Client: The target is the organic hydroperoxide resistance protein OhrB: MTEKLLFTGKTHNTGGRNGGTKSSDGMLELKLAQPHPAAENLFGAAWSACYIGAIEVAAAQRKIKLPAGLAVDTEIDLNVNDGSYFLRARLNVSLPELDRDVAHELIHAAHAICPYSKATHGNIDVETNLV

The starting antibody Fv is: VH: QVQLVQSGAEVKKPGSSVKVSCKASGGTFSLHIISWVRQAPGQGLEYLGEVLASFNIANYNKKFKGRVTITADKSTSTAYMELSSLRSEDTAVYYCARNDNLFSDDTGSFAYWGQGTMVTVSS VL: DVVMTQSPLSLPVTLGQPASISCRSSQSVVNKKGNNRLNWFQQRPGQSPRRLIYKASTRDSGVPDRFSGSGSGTDFTLKISRVEAEDVGVYYCMQDHKLQLTFGQGTKLEIK

Modelled complex:
């Protein structure tokens, strides 16, 4: 099987109180204001968007109809211990009225499909809650 | 042989937290759900929540409104249940239990039970 | 949430006689594969619970054949064909169809 590059995202970032980020394609432009929590929000937004897509792929492969209220609420913690900074994450997944065995199957599969979940797996503590 | 061994009894003051461990042996820990159930003295069984160890996928009994956190550590084959903001009515025996096999069509819940951990909440 | 209702709550039985415990769910516990997501547990005095039956009628390994489960949808029954002294304890039903797992109130079986 041959690896294929699908897309390269390019951003230009400046730090500080008046920093910002711009993508080279012009589709993303944000001001990064102090205090610096915008980075954690961007990480969470990108991850949850990918994660919802992974749930949709898993459901389609299994011919499962997803509930109208499907949502992912992400919490990204910035932590420090003895000068060493690290992240922790919680993904709160709403799957209203879905059977328990189906919900477990879909969410387990979504972690295997989502590139962001794969990139973080084994590197930071991630809690996934079925709400 | 599947065995679930829980941490020892605890005595706690109201407002504090307790964390109970459940070490599993036998079988593949990452493909199983560890569930937590409690039983107040003279009362029935009450479900608290559960975790699928592979990716720490959890769900909780809504009654507890975020007071319960359940996690798994694959490296030690150990699940944890933490109950915060303890009240006297949280005095109970806390059990962990494990399912048969997550991805089999022939599955049931709570096939194996731990020995129980007495948690006493008193002033 | 699925409410599980057991009947009776107290069950005195003469040794060697049959016993029957009812469990009713407030909604169907049949999953998309047609399996009844209903479990029965026994808790002997001073012991952890032990699973007897899963999927409504499948007996666990090592459970005596005097125990049988039946029913479907919302109405389930645990039967003991000949009660023995070791059967004293509390029996619980539980559904694992929905994410909010729920138990029945328990049925205390005693020898009279």

Consultant: Every structure and binding outcome here comes from prediction, and none is measured.

Client: Numbering sequentially along each chain, the first mutant changes heavy leucine 102 to glutamine and light leucine 99 to threonine. How does it fare?

Consultant: It scores below the start. Light Leu99 rests against target Arg100, Ala103 and Leu130, while heavy Leu102 only grazes target His104. The mutant has no reliable pose. Lost hydrophobic packing is a plausible cause, but neither substitution is isolated.

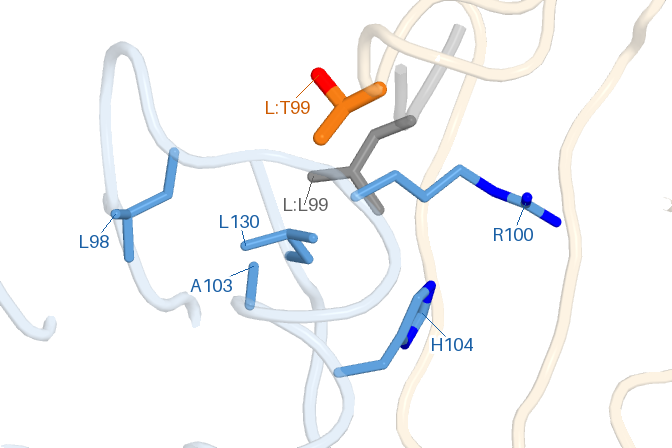
Light leucine 99 to threonine near target Arg100, Ala103 and Leu130, with the old side chain gray, the new orange and the target blue. Dashes in these pictures mark polar contacts in a single prediction; the text counts only contacts that most of the models share.

Client: What about heavy phenylalanine 55 to tryptophan?

Consultant: Predicted affinity is higher, and this becomes the incumbent. In CDR-H2, the phenylalanine lies against target His108 and His111. Tryptophan keeps His111, reaches target Ser117, His121 and Val126, and hydrogen-bonds through its backbone to target Thr128. The larger ring probably covers this patch more fully.

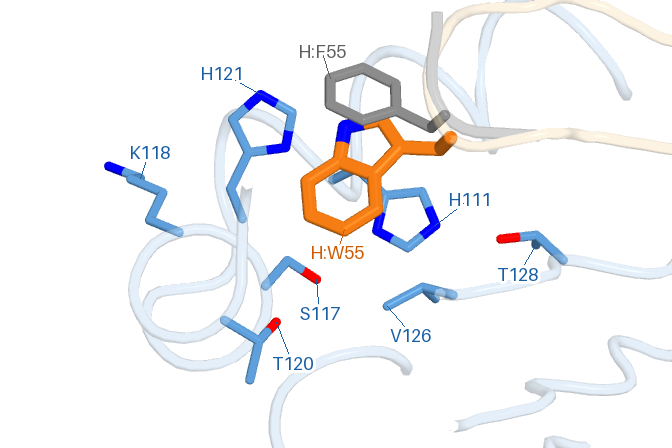
Heavy phenylalanine 55 to tryptophan, with target His111, Ser117, His121 and Val126.

Client: And heavy isoleucine 57 to leucine with light lysine 98 to aspartate?

Consultant: The pair is predicted to be strongly deleterious. Heavy Ile57 sits against target Ile107, His108, Thr128 and Leu130, and light Lys98 forms a salt bridge with target Asp99. The mutant cannot be placed with confidence. Leucine's different branching may fit poorly, and aspartate would face a like charge.

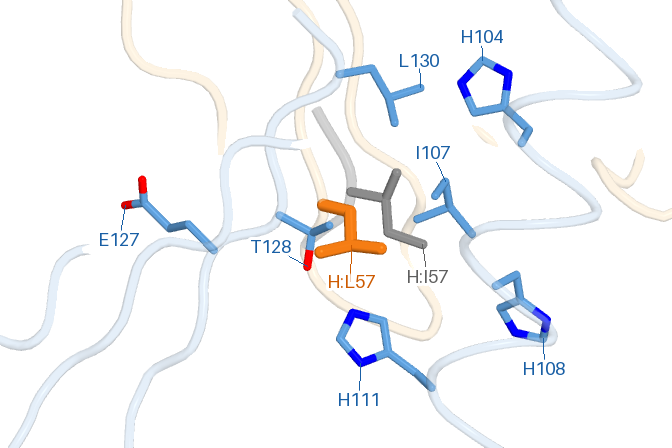
Heavy isoleucine 57 to leucine, overlaid on the incumbent's pose, with target Ile107, His108, Thr128 and Leu130.

Client: Heavy glutamate 50 to aspartate, plus light aspartate 96 to serine?

Consultant: That comes out far behind in the prediction. Heavy Glu50 makes a salt bridge with target Arg100, which light Asp96 just brushes. No dependable pose emerges, but shortening one acid and removing the other may leave the arginine's charge poorly compensated.

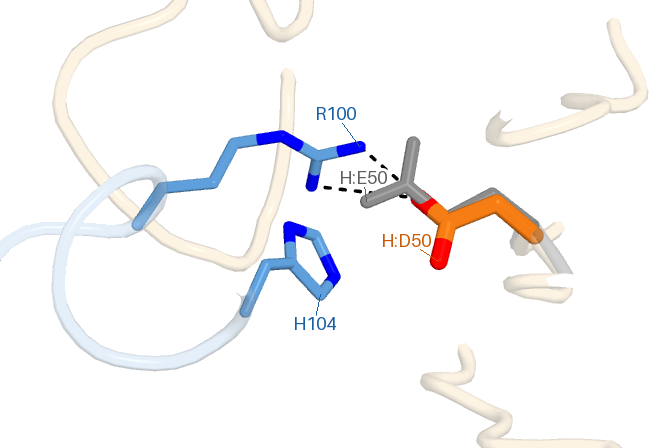
Heavy glutamate 50 to aspartate, with target Arg100 and His104.

Client: How about heavy serine 54 to valine and light lysine 32 to serine?

Consultant: Predicted affinity is much lower. Heavy Ser54 hydrogen-bonds to target His108, which a valine side chain cannot do, and light Lys32 makes only glancing contact with target Asp99. The mutant's placement is uncertain, and the two effects cannot be separated.

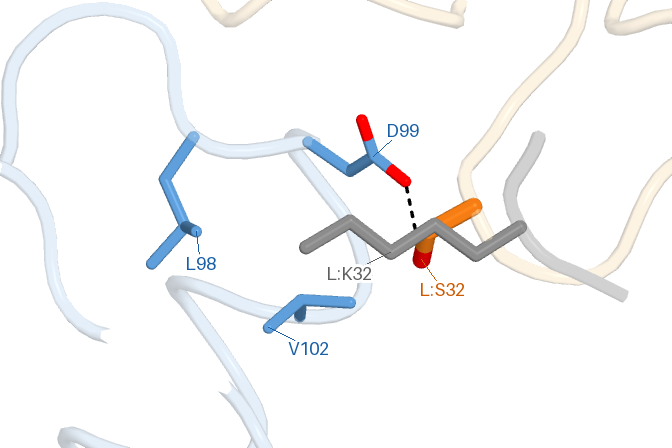
Light lysine 32 to serine, with target Leu98, Asp99 and Val102.

Client: What does heavy alanine 58 to leucine do?

Consultant: It is computed to be highly favorable, and joins heavy Trp55 in the incumbent. The backbone here still pairs with the backbone of target Thr128 and Leu130, and leucine adds packing against target Glu127. That may steady CDR-H2 along the target strand. Elsewhere, heavy Trp55 gains contact with target His108, heavy Asn56 bonds to the backbone of target Val126, and the light Lys32 backbone bonds to target Asp99. Heavy Ile57 gives up its contact with target Thr128.

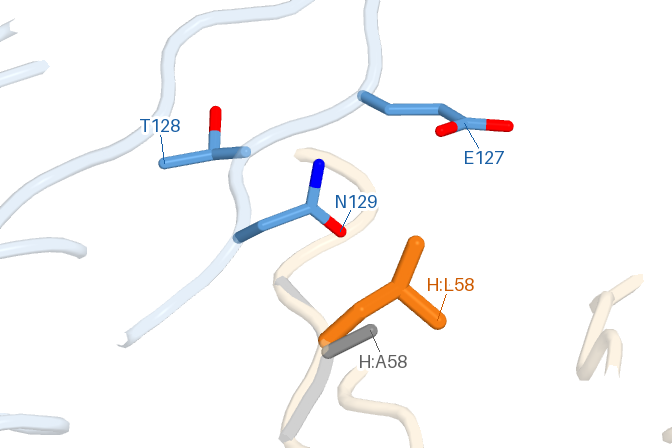
Heavy alanine 58 to leucine, with target Glu127, Thr128 and Asn129.

Client: Heavy asparagine 59 to threonine?

Consultant: It is predicted to be neutral, so the incumbent stands. Asparagine skims target Leu130, and threonine skims that residue and target His104. Neither seems engaged enough to matter much.

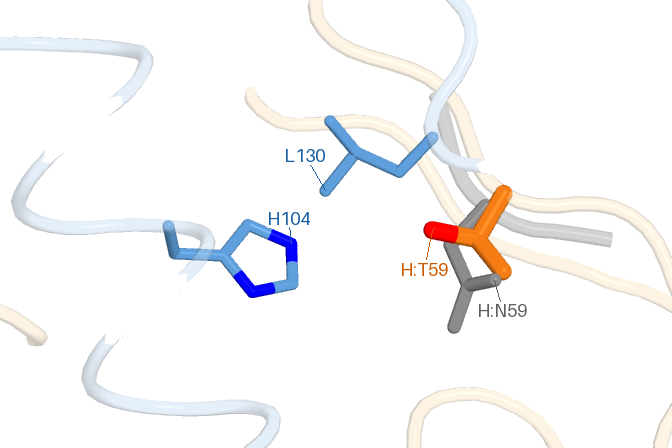
Heavy asparagine 59 to threonine, with target His104 and Leu130.

Client: And heavy asparagine 99 to aspartate?

Consultant: It scores level with the incumbent and is not kept. A marginal contact from CDR-H3 to target Arg100 becomes a salt bridge, and heavy Glu50 gains a hydrogen bond to target His104. The cost of stripping water from another acid may offset these gains.

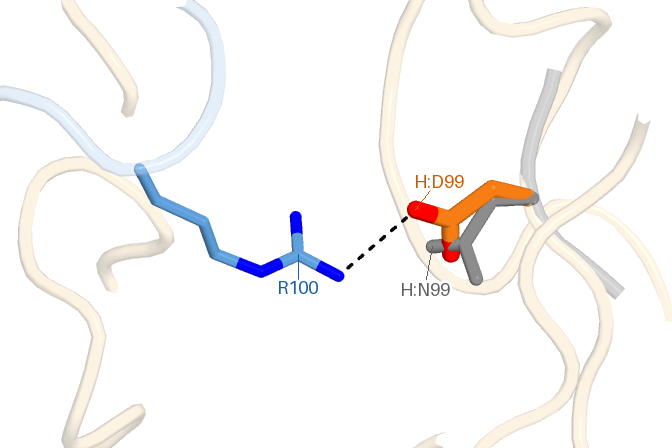
Heavy asparagine 99 to aspartate, with target Arg100.

Client: What of light valine 29 to leucine with light lysine 32 to glutamine?

Consultant: This mutant comes out ahead in the prediction, and both CDR-L1 substitutions enter the incumbent. Light position 29 has no stable target contact either way. Light Gln32 keeps the backbone bond to target Asp99, packs against it and target Lys65, and hydrogen-bonds to the Lys65 backbone. A neutral amide may suit that lysine better than another positive charge does.

Light Lys33 also gains a salt bridge with target Glu105, light Asn31 meets target Asp99, and heavy Asn99 bonds to target Arg100, while light Lys98 loses its bridge to Asp99. Light Leu29 could be shaping the loop, so the credit belongs to the pair.

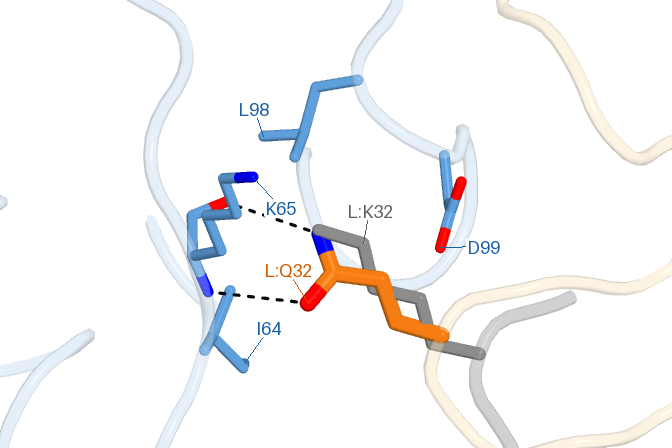
Light lysine 32 to glutamine, with target Lys65 and Asp99.

Client: How does heavy asparagine 99 to aspartate fare on this incumbent?

Consultant: Predicted affinity is again about unchanged, and asparagine stays. Its hydrogen bond to target Arg100 becomes a salt bridge, and heavy Glu50 again picks up target His104. Either polar partner appears adequate for the arginine.

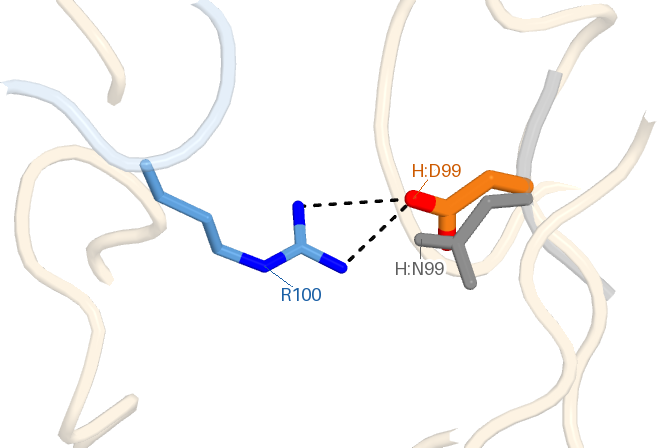
Heavy asparagine 99 to aspartate, beside target Arg100.

Client: Heavy isoleucine 57 to proline, together with heavy phenylalanine 103 to serine?

Consultant: They score far below the incumbent. Heavy Ile57 contacts target Ile107, His108 and Leu130, and heavy Phe103 leans on the same histidine. The mutant yields no trustworthy pose. Proline could distort the segment that pairs with the target strand, while serine removes an aromatic surface.

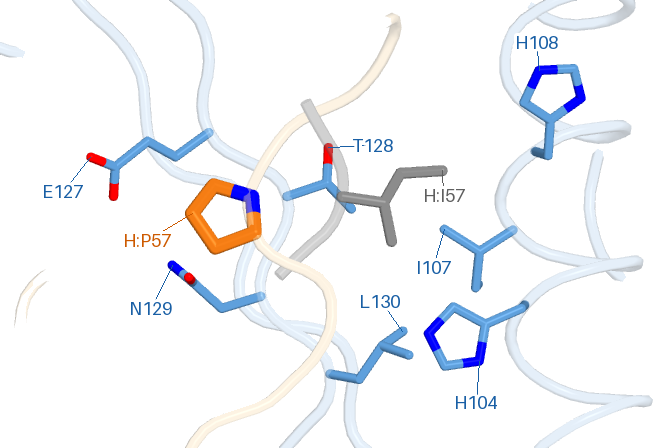
Heavy isoleucine 57 to proline, overlaid on the incumbent's pose, with target Ile107, His108 and Leu130.

Client: What about heavy isoleucine 33 to asparagine?

Consultant: It is computed to be unfavorable. This CDR-H1 isoleucine presses against target His104, which asparagine scarcely reaches, and heavy Asn99 loses its bond to target Arg100. Nonpolar bulk seems to suit the histidine ring better than a small amide.

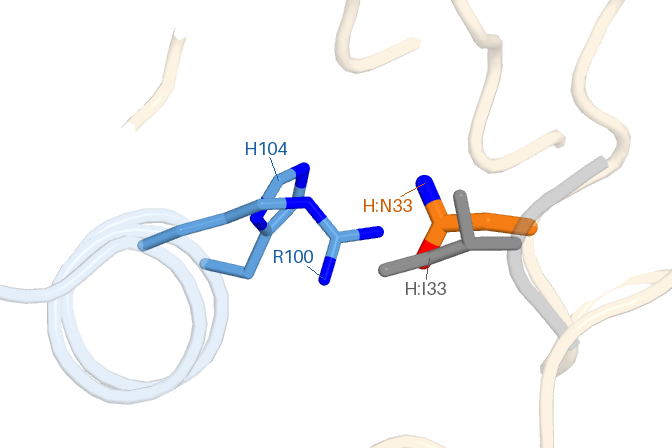
Heavy isoleucine 33 to asparagine, with target Arg100 and His104.

Client: And heavy asparagine 56 to phenylalanine with light leucine 99 to valine?

Consultant: Predicted affinity drops sharply. Heavy Phe56 retains the backbone pairing with target Thr128 and meets target Glu127, but lacks asparagine's bond to the target Val126 backbone. Light Val99 still contacts target Arg100 and Leu130. The pose shifts, with heavy Ile57 and Asn59 losing target Leu130 and heavy Asn99 losing its bond to target Arg100. Either substitution could drive that shift.

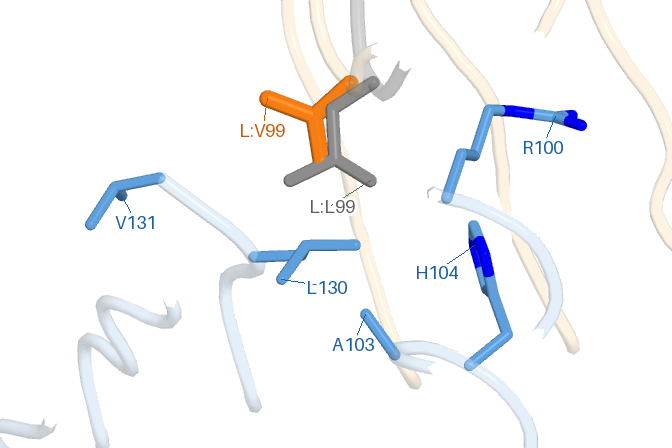
Light leucine 99 to valine, with target Arg100, Ala103 and Leu130.

Client: Heavy tryptophan 55 to glycine?

Consultant: That is predicted to be deleterious. Tryptophan spans target His108, His111, Ser117, Lys118 and His121, whereas glycine only brushes target His111 and Thr128. Heavy Leu102 also loses target His108, and heavy Asn99 its bond to target Arg100. Like the phenylalanine comparison, this suggests that broad coverage matters here.

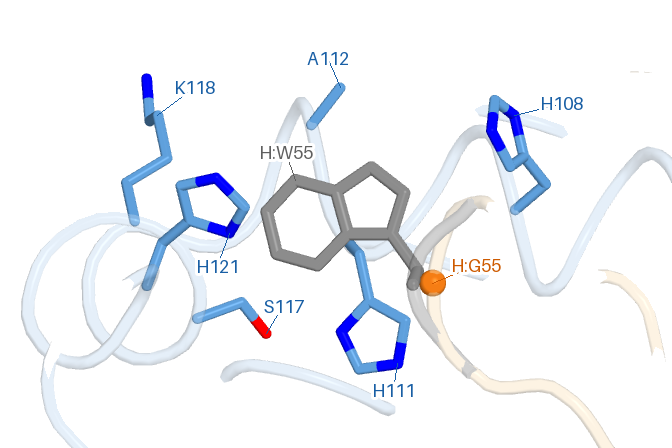
Heavy tryptophan 55 to glycine, with target His108, His111, Ser117, Lys118 and His121.

Client: What happens with light lysine 98 to arginine?

Consultant: The two come out even in the prediction, so lysine remains. Both hydrogen-bond to the backbone of target Glu97. Arginine adds packing there and a salt bridge with target Asp99, so the contacts alone don't explain the tie.

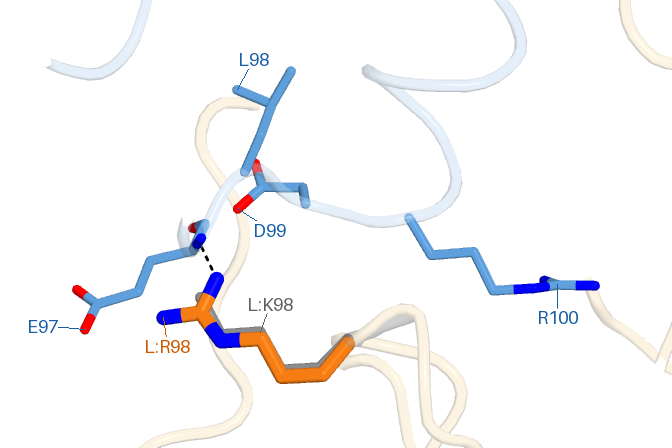
Light lysine 98 to arginine, with target Glu97 and Asp99.

Client: Heavy isoleucine 33 to leucine, plus light asparagine 31 to aspartate?

Consultant: The combination is computed to be very unfavorable. Heavy Ile33 lies against target His104, while light Asn31 contacts target Asp99 and hydrogen-bonds to target Asp101. The mutant has no convincing pose. A new acid beside those aspartates would probably be repelled, though leucine's shape may contribute too.

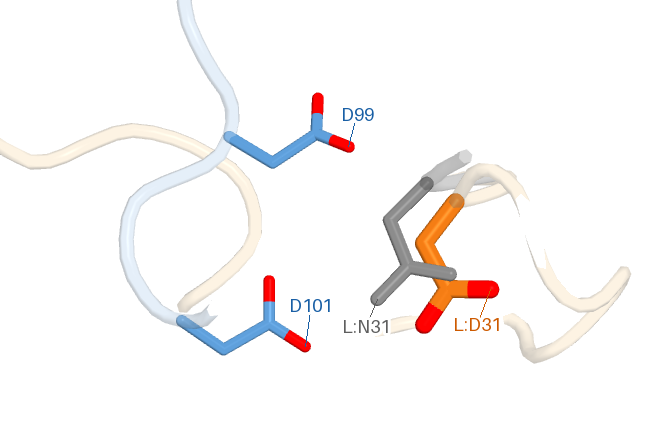
Light asparagine 31 to aspartate, overlaid on the incumbent's pose, with target Asp99 and Asp101.

Client: And heavy serine 54 to valine with light glutamine 32 to serine?

Consultant: It scores below the incumbent. Heavy Val54 trades the hydrogen bond to target His108 for faint contact with that residue and target His121. Light Ser32 bonds to target Asp99 through both backbone and side chain, but loses target Lys65. Either loss could be responsible.

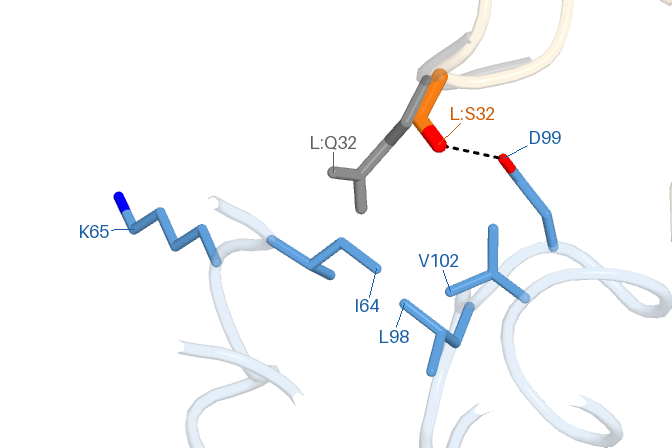
Light glutamine 32 to serine, with target Lys65 and Asp99.

Client: Which design ranks highest overall?

Consultant: The one carrying heavy Trp55 and Leu58 with light Leu29 and Gln32. Its predicted affinity is far higher than the start's, and its interface is modelled with confidence. Its sequence is: VH: QVQLVQSGAEVKKPGSSVKVSCKASGGTFSLHIISWVRQAPGQGLEYLGEVLASWNILNYNKKFKGRVTITADKSTSTAYMELSSLRSEDTAVYYCARNDNLFSDDTGSFAYWGQGTMVTVSS VL: DVVMTQSPLSLPVTLGQPASISCRSSQSLVNQKGNNRLNWFQQRPGQSPRRLIYKASTRDSGVPDRFSGSGSGTDFTLKISRVEAEDVGVYYCMQDHKLQLTFGQGTKLEIK

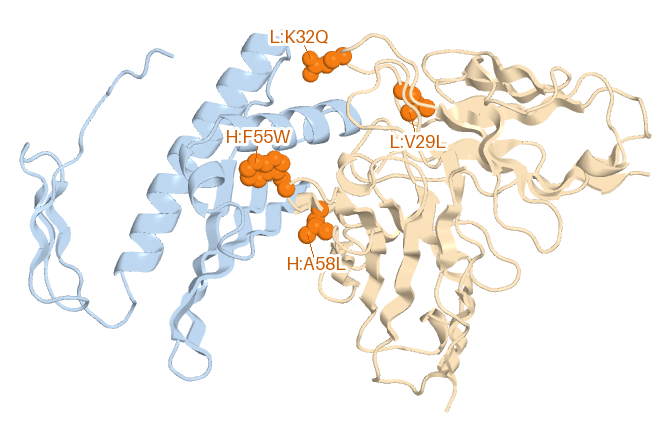
The whole final complex, with the target pale blue, the binder pale orange and side chains that differ from the start as orange spheres.

Client: So what does this target want from a binder?

Consultant: The predictions favor a CDR-H2 whose backbone pairs with the target strand at Thr128 and Leu130. The clearest preferences, each isolated, are a large aromatic at heavy 55, leucine over alanine at heavy 58 and, in CDR-H1, nonpolar isoleucine over asparagine at heavy 33.

Paired substitutions give less certain support to hydrogen-bonding side chains at heavy 54 and 56, hydrophobic ones at heavy 57, heavy 103 and light 99, and glutamate at heavy 50 facing target Arg100. They also favor neutral amides at light 31 and 32, alongside light Leu29.

The models argue against removing the bulk at heavy 55 and, more tentatively, against proline in the paired segment or acids facing target Asp99 and Asp101. Extra salt bridges from heavy 99 or light 98 bring no predicted gain.